Mutational analysis of a minibinder against a dinitrogenase iron-molybdenum cofactor biosynthesis domain-containing protein

The target is a dinitrogenase iron-molybdenum cofactor biosynthesis domain-containing protein from Chloroflexota, possibly represented here by a single domain. The binding site spans an exposed loop, neighboring strands and a helix, and mixes hydrophobic side chains with acidic ones.

Target sequence: MPTKIAIPTDDGITISRHFGRAKAFLIVTLDNGEVVSQELRELPDAGHHDHHDHPHHDHHHDHPHGMGGNPAHMAKFEAVRDCQFLIGGGMGAPAMNRLQAMGIQVALTDHKAIADLLEEVKTGQVKHNPKRVHHHH

Starting minibinder, 84 residues: PPESPAEKRRRIRELLEAARRELDRLARESGNARRYRLYARQLTEVVRQLAARDLDRAISVVVRFVDYLPSDDRDQVLRRLRRR

A model of the two together, with the target as the first chain:
Amino acid sequence: MPTKIAIPTDDGITISRHFGRAKAFLIVTLDNGEVVSQELRELPDAGHHDHHDHPHHDHHHDHPHGMGGNPAHMAKFEAVRDCQFLIGGGMGAPAMNRLQAMGIQVALTDHKAIADLLEEVKTGQVKHNPKRVHHHH
Amino acid sequence: PPESPAEKRRRIRELLEAARRELDRLARESGNARRYRLYARQLTEVVRQLAARDLDRAISVVVRFVDYLPSDDRDQVLRRLRRR
Repeated sequence: MPTKIAIPTDDGITISRHFGRAKAFLIVTLDNGEVVSQELRELPDAGHHDHHDHPHHDHHHDHPHGMGGNPAHMAKFEAVRDCQFLIGGGMGAPAMNRLQAMGIQVALTDHKAIADLLEEVKTGQVKHNPKRVHHHH
Repeated sequence: PPESPAEKRRRIRELLEAARRELDRLARESGNARRYRLYARQLTEVVRQLAARDLDRAISVVVRFVDYLPSDDRDQVLRRLRRR
């Protein structure tokens, strides 16, 4: 059965430490324990949003009606909606809760390289480190 | 003068082919053949997708491919690249 795993990343090679700051997701499709495809889903503001934003209370940006914030932030959850798993390097509890509410299983890994994580995934055992959830004392 | 987009695409292709040669060699010589075949596939796919949108980012990723190797493998690759 094909399984889609979303991995937050800035370079497609390493796992992002921060879900909210990731520039992209690598979407890895597994079938029978083998990687059958890898898709880099870049978030939409990389070249469009960079230096023309005004910090004041002005909602007349070039963005579509009703959007006054960072399109990449809003797009993160849409980019992974079709995935069964998300494996990241760290995230805040609100982001984790939202992903779980979307039916996505979340794990936080100590691996830095995506290739090392994918080797672990192929053996069917992904270790979750709960200390990588960002929270107050 | 700044490198043109065509020159950057040529450099990306050359760098990627060099990286793949080293990763393929490591796959044949190490007990971690599956890992290195996966990394070579991953690197190729990611660099091609980045190059469609951001040539400088694609160059940065392919130039840094050694940074994610285990230390012994990284040192071996760097010695080979320094010789020629």

None of the binders described here has been made or assayed, and all structures and effects on binding are predictions.

The starting binder engages the target through its helices 2 and 3. Helix 2 runs from the target helix bearing Asp116 and Glu119, past Gly12 and Ile13 in the loop, to the strand bearing Gln38, Leu40 and Glu42. Helix 3 mainly faces the target loop from Asp10 to Thr14. All mutations are in the binder, and each mutant is compared with the parent, the best design up to that point. Mutations are carried forward only when a mutant becomes the parent.

Mutant 1. The mutation p.Arg57Tyr is predicted to diminish binding. In the parent, Arg57 on helix 3 forms a salt bridge with target Glu42 and a hydrogen bond to the backbone of target Asp10. Tyrosine lacks the positive charge, which may explain the loss, although the mutant cannot be placed reliably on the target.

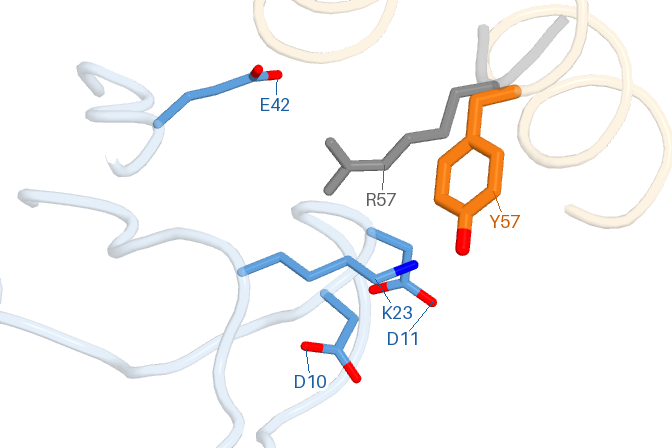
Binder p.Arg57Tyr overlaid on the parent's pose, with the old side chain gray, the new one orange and target Asp10, Asp11, Lys23 and Glu42 blue. Only one of the repeated predictions is pictured each time, with dashes for its possible hydrogen bonds; the text follows the consensus of the predictions, so the two can differ.

Mutant 2. Also on helix 3, p.Val61Lys is predicted to diminish binding. The parent's valine rests against target Asp11 and Ile13. Lysine could in principle pair with the aspartate, but a long, charged side chain probably fits poorly beside the isoleucine. Its own contacts remain uncertain.

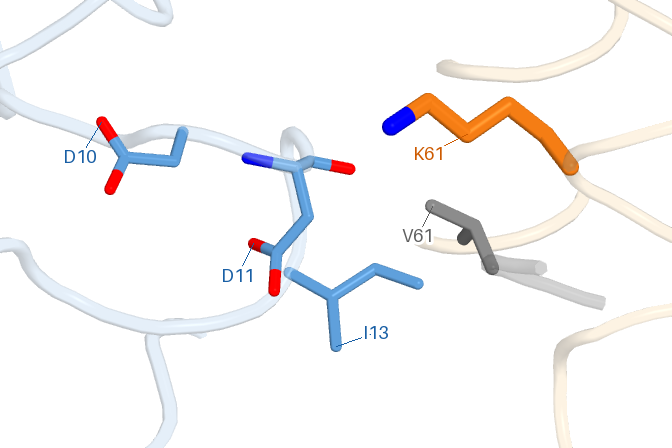
Binder p.Val61Lys with target Asp10, Asp11 and Ile13.

Mutant 3. Together, p.Gln42Ile, p.Arg57Tyr and p.Tyr68Asn are predicted to diminish binding. Binder Gln42 hydrogen-bonds to the backbone of target Gly12, which an isoleucine side chain cannot do. Binder Tyr68 bonds to target Asp11 and covers Ile13 and Thr14 with a ring that asparagine lacks. No dependable complex emerges, and since p.Arg57Tyr is unfavorable alone, the other mutations cannot be judged separately.

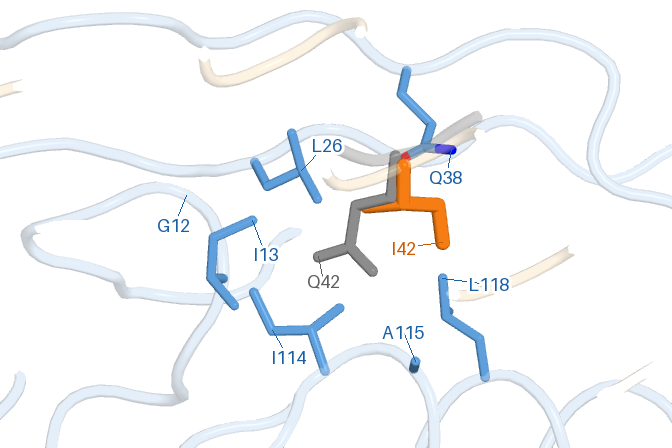
Binder p.Gln42Ile overlaid on the parent's pose, near target Gly12, Ile13, Gln38 and Ile114.

Mutant 4. Combining p.Leu43Ile, p.Leu50Tyr and p.Val61Ala leaves predicted binding about unchanged. Binder Tyr50 keeps the leucine's contact with target Leu40 and extends to Asp11 and Glu42, whereas binder Ile43 and Ala61 only graze the target loop. Elsewhere, binder Tyr39 leaves target Ile13 to bond with Asp116, and binder Arg64 replaces Tyr68 as the polar partner of target Asp11. Gains and losses may cancel, and the parent is retained.

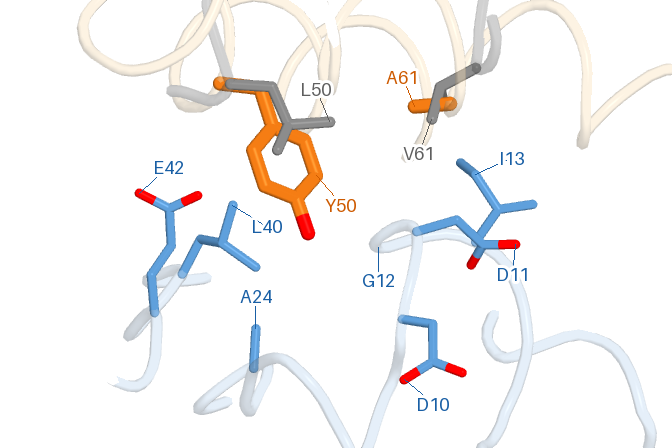
Binder p.Leu50Tyr and p.Val61Ala with target Asp11, Ile13, Leu40 and Glu42.

Mutant 5. The helix 2 mutations p.Leu38Val, p.Gln42Tyr and p.Glu45Arg are predicted to diminish binding. In the parent, Leu38 lies against target Leu118, and Glu45 just brushes target Gln38. A bulky tyrosine at binder position 42 may disrupt the bond to target Gly12, and valine is less suited to a helix than leucine. The mutant's placement is uncertain, and no single cause is isolated.

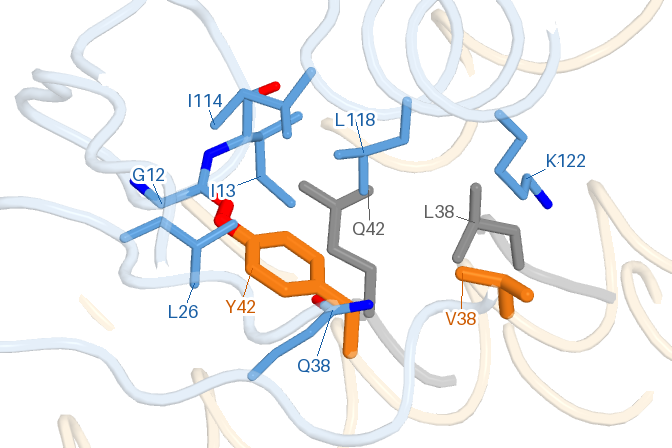
Binder p.Gln42Tyr and p.Leu38Val with target Gly12, Ile13, Gln38 and Leu118.

Mutant 6. Introducing p.Tyr39Pro is predicted to diminish binding. It removes the ring that contacts target Ile13, and proline lacks the amide hydrogen needed for regular helical bonding. Distortion of helix 2 is plausible, though there is no reliable model of the complex to show it.

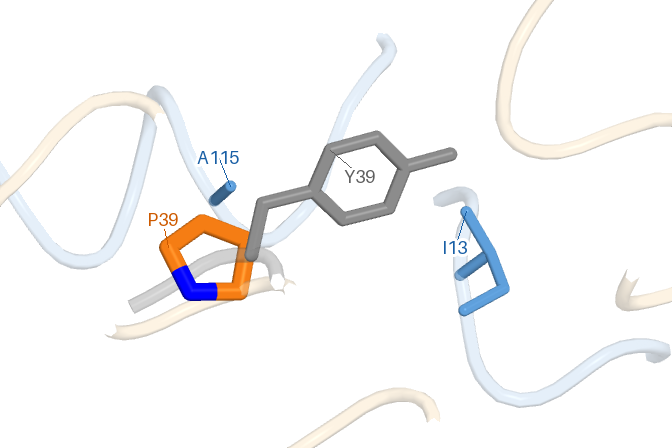
Binder p.Tyr39Pro overlaid on the parent's pose, beside target Ile13 and Ala115.

Mutant 7. The mutation p.Leu38Ala is predicted to boost binding greatly. Where leucine meets target Leu118, alanine sits against Glu119, and its neighbors adjust. Binder Tyr39 leaves target Ile13 to contact Ala113 and hydrogen-bond to Asp116, binder Arg41 gains a salt bridge with target Glu119, and binder Gln42 loses contact with target Ile114. A small, helix-favoring residue probably lets helix 2 settle better against the target helix. This mutant becomes the parent.

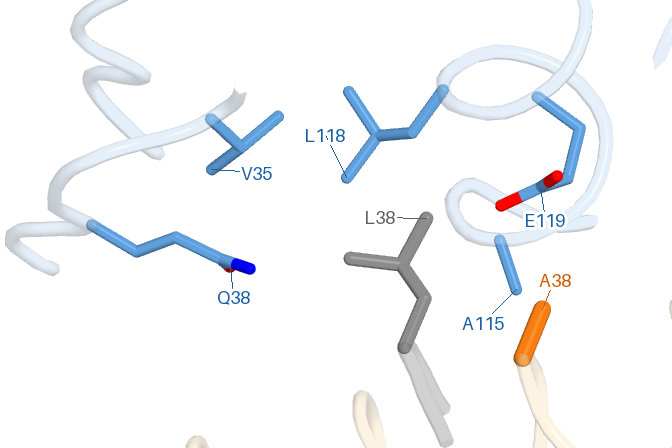
Binder p.Leu38Ala with target Ala115, Leu118 and Glu119.

Mutant 8. In the new parent, p.Arg35His is predicted to diminish binding. The salt bridge from binder Arg35 to target Asp116 gives way to a hydrogen bond. Histidine is shorter and mostly uncharged, so the result suggests that this acidic spot prefers a full positive charge.

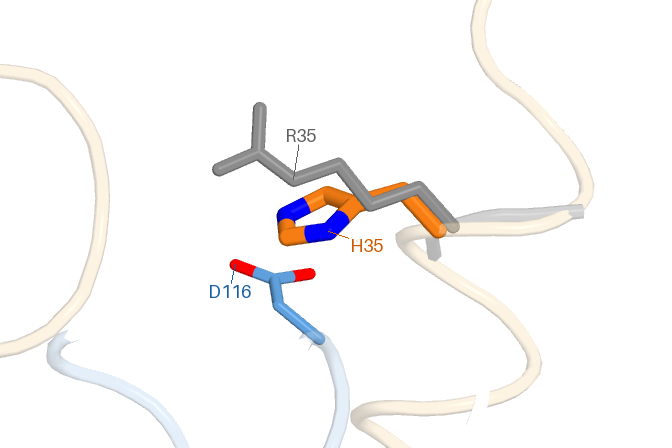
Binder p.Arg35His with target Asp116.

Mutant 9. Shortening a side chain with p.Gln42Ala is predicted to diminish binding sharply. In this parent, Gln42 hydrogen-bonds to both the Gly12 backbone and Gln38 of the target, linking loop and strand. Alanine's methyl group can do neither, a likely reason why no well-defined binding mode is found.

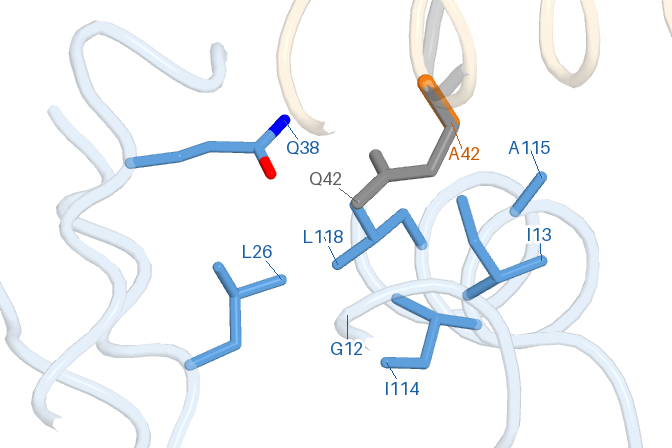
Binder p.Gln42Ala overlaid on the parent's pose, near target Gly12, Ile13 and Gln38.

Mutant 10. Now in the Ala38 background, p.Tyr39Pro is predicted to diminish binding greatly. Here binder Tyr39 lies over target Ala113, Ala115 and Asp116 and hydrogen-bonds to the aspartate. The mutant's position is unresolved, but proline would be expected to forfeit these interactions and strain the helix.

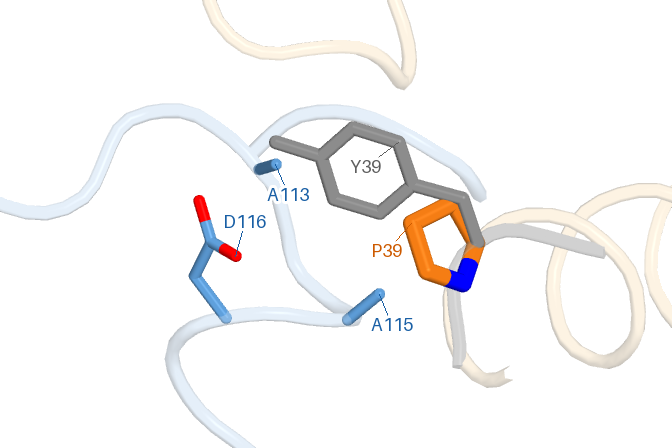
Binder p.Tyr39Pro overlaid on the parent's pose, beside target Ala113, Ala115 and Asp116.

Mutant 11. Jointly, p.Tyr39Val, p.Arg41Leu and p.Gln42Met are predicted to diminish binding severely. Hydrophobic side chains replace the binder's polar links to target Asp116, Glu119, Gly12 and Gln38. Leaving those groups without their partners may be costly, but the modelled complex is unreliable and the share of each mutation unknown.

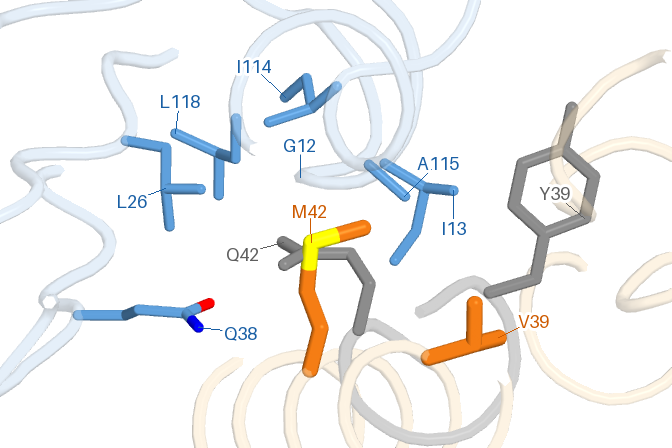
Binder p.Gln42Met and p.Tyr39Val with target Gly12, Ile13, Gln38 and Ala115.

Mutant 12. Farther along helix 2, p.Gln49Arg is predicted to diminish binding strongly. The parent's glutamine hydrogen-bonds to the backbone of target Gln38 and Leu40 and leans on Glu39. Arginine is longer and its side chain cannot accept hydrogen bonds, so it may suit this strand poorly despite the nearby acid. Where it would lie is unclear.

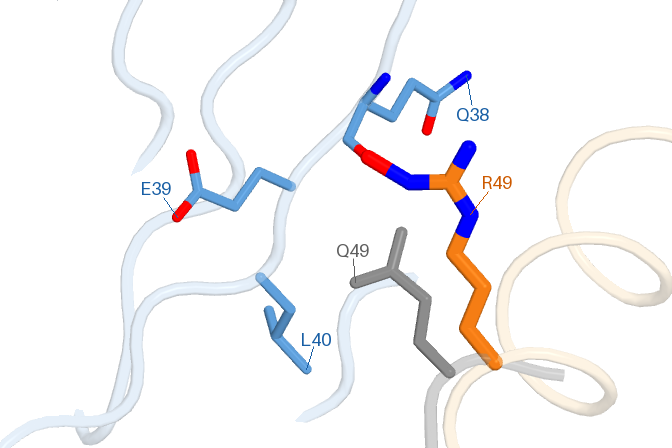
Binder p.Gln49Arg with target Gln38, Glu39 and Leu40.

Mutant 13. The set p.Tyr39Ser, p.Glu45Ala and p.Arg83Ala is predicted to diminish binding greatly. In the parent, Glu45 contacts target Gln38, while Arg83, in a binder loop, has no lasting partner on the target. Serine keeps a hydroxyl but lacks the reach and surface that tyrosine offers target Ala115 and Asp116. That loss is a plausible cause, although it is not isolated and the mutant has no trustworthy placement.

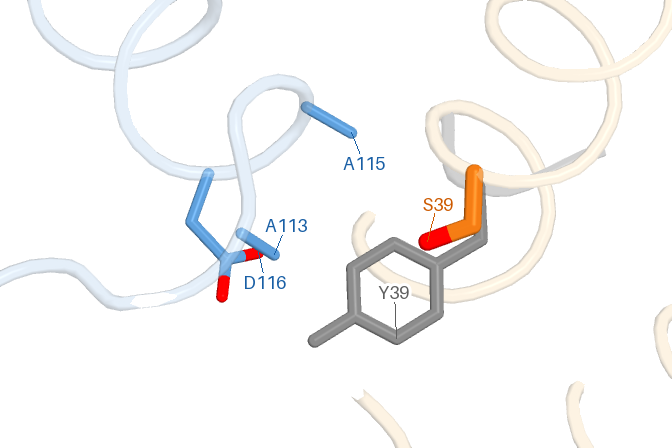
Binder p.Tyr39Ser with target Ala113, Ala115 and Asp116.

Mutant 14. Introducing p.Gln49Met is predicted to boost binding. Methionine gives up glutamine's hydrogen bonds to the target backbone and lies along target Gln38 and Glu39. Taken with the arginine result, this suggests that the position suits an uncharged, unbranched side chain of about glutamine's length, whether it bonds or simply packs. The mutation joins p.Leu38Ala in the parent.

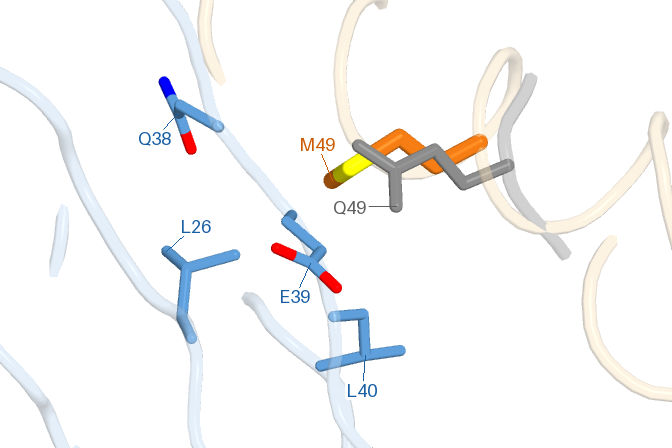
Binder p.Gln49Met with target Leu26, Gln38, Glu39 and Leu40.

Mutant 15. In combination, p.Arg35Gln, p.Arg53Glu and p.Arg57Asn are predicted to diminish binding sharply. Salt bridges disappear between binder Arg35 and target Asp116, and between binder Arg53 and Arg57 and target Glu42. The replacements make marginal contact at most. The binder shifts, with its Arg34 and Ala38 leaving target Glu119, its Tyr39 moving onto target Ile13 and Thr14, and its Arg41 pairing with target Asp116. Removing positive charge and adding an acid opposite an acidic surface probably underlies the combined effect.

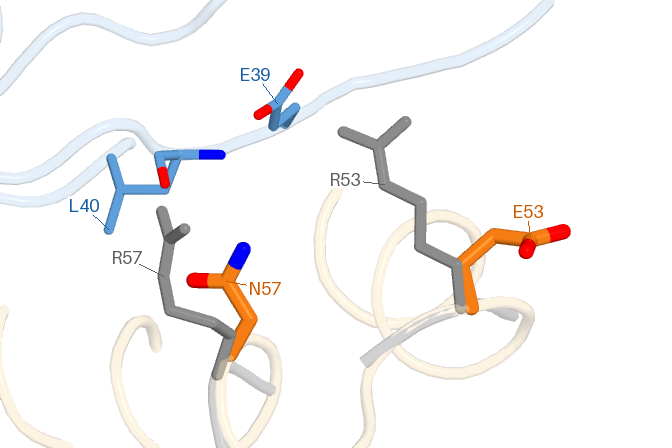
Binder p.Arg57Asn and p.Arg53Glu near target Glu39 and Leu40, with the parent overlaid on the mutant's pose.

Mutant 16. Together, p.Gln42Asn, p.Met49Gln and p.Val66Ala are predicted to boost binding. Binder Asn42 keeps the hydrogen bonds to target Gly12 and Gln38 but drops a contact with Ala115, and the restored binder Gln49 bonds again to the target strand. Binder position 66 has no persistent target contact before or after. Binder Arg41 loses its salt bridge with target Glu119 but also escapes the like charge of Lys122. The shorter amide may hold the same bonds with less flexibility, though no mutation can be credited alone. This mutant becomes the parent.

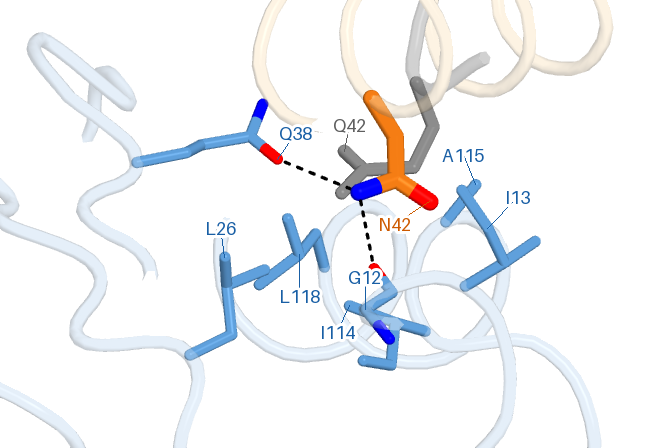
Binder p.Gln42Asn with target Gly12, Ile13, Gln38 and Ala115.

Mutant 17. On helix 3, p.Phe65Ala is predicted to diminish binding. Neither residue makes sustained contact with the target, so the interface does not explain the result. The ring may instead support the binder's own fold.

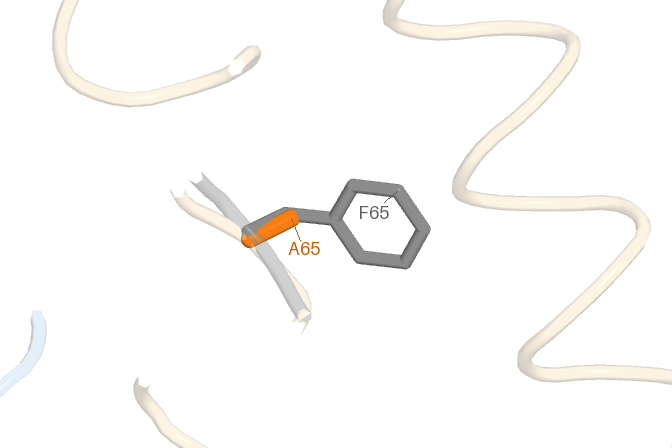
Binder p.Phe65Ala, with no target residue near enough to be drawn.

Mutant 18. The mutation p.Arg53Tyr is predicted to diminish binding greatly. Binder Arg53 forms a salt bridge with target Glu42 and a hydrogen bond to the Leu40 backbone. As at binder position 57, a rigid, neutral ring seems a poor substitute for a flexible cation, although the mutant's contacts cannot be assigned.

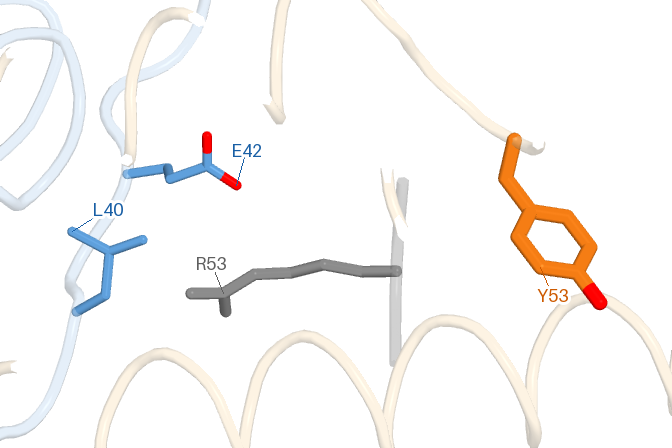
Binder p.Arg53Tyr overlaid on the parent's pose, beside target Leu40 and Glu42.

Mutant 19. Combining p.Arg41Asp, p.Val61Ala and p.Phe65Ala is predicted to diminish binding. Binder position 41 only skims the target around Gln38 with either side chain, while alanine at binder position 61 loses most of valine's contact with target Ile13. Because p.Phe65Ala is unfavorable alone, the other mutations need not be responsible.

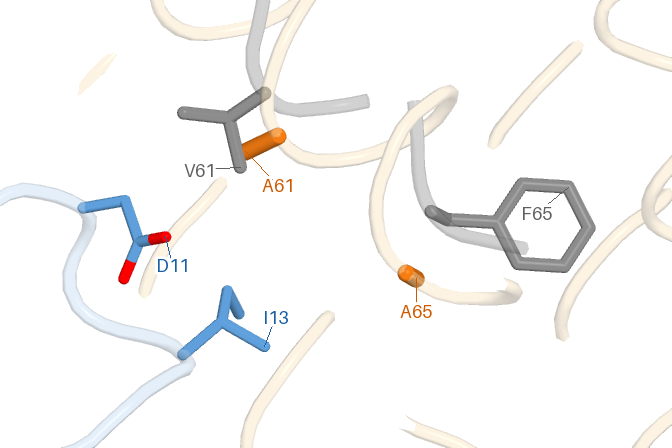
Binder p.Val61Ala and p.Phe65Ala with target Asp11 and Ile13.

The best design overall is mutant 16, which differs from the start by p.Leu38Ala, p.Gln42Asn and p.Val66Ala, position 49 having returned to glutamine. It is predicted to bind far better than the starting design, and its interface is modelled with confidence.

Final sequence: PPESPAEKRRRIRELLEAARRELDRLARESGNARRYRAYARNLTEVVRQLAARDLDRAISVVVRFADYLPSDDRDQVLRRLRRR

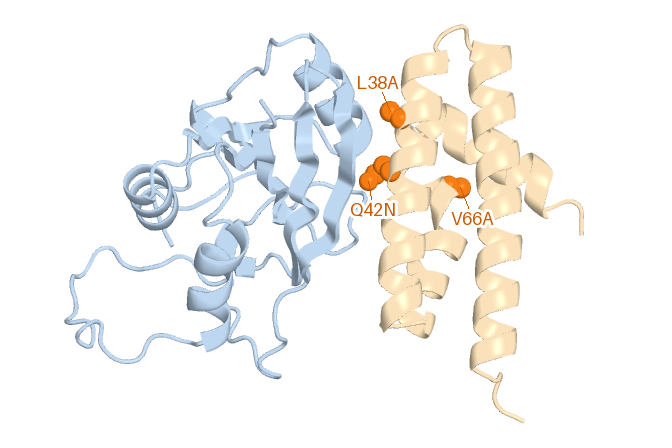
The final complex, with the target pale blue, the binder pale orange and side chains that differ from the start as orange spheres.

For this target, the predictions favor a binder with positive charge at both ends of the interface and hydrophobic residues between. Binder Arg34 and Arg35 pair with target Glu119 and Asp116, and binder Arg53 and Arg57 converge on target Glu42. Binder Leu43, Val46, Val61 and Tyr68 surround target Ile13, and binder Leu50 covers target Leu40, although most of these hydrophobic positions are not varied singly. Along helix 2, the predictions favor a small alanine at 38, tyrosine at 39 to reach target Asp116, an amide at 42 to link target Gly12 and Gln38, and glutamine or methionine at 49. They disfavor replacing the arginines at binder positions 35, 53 and 57, placing proline at 39, removing the amide at 42, putting long cationic side chains at 49 or 61, and trimming Phe65, even though it lies outside the interface.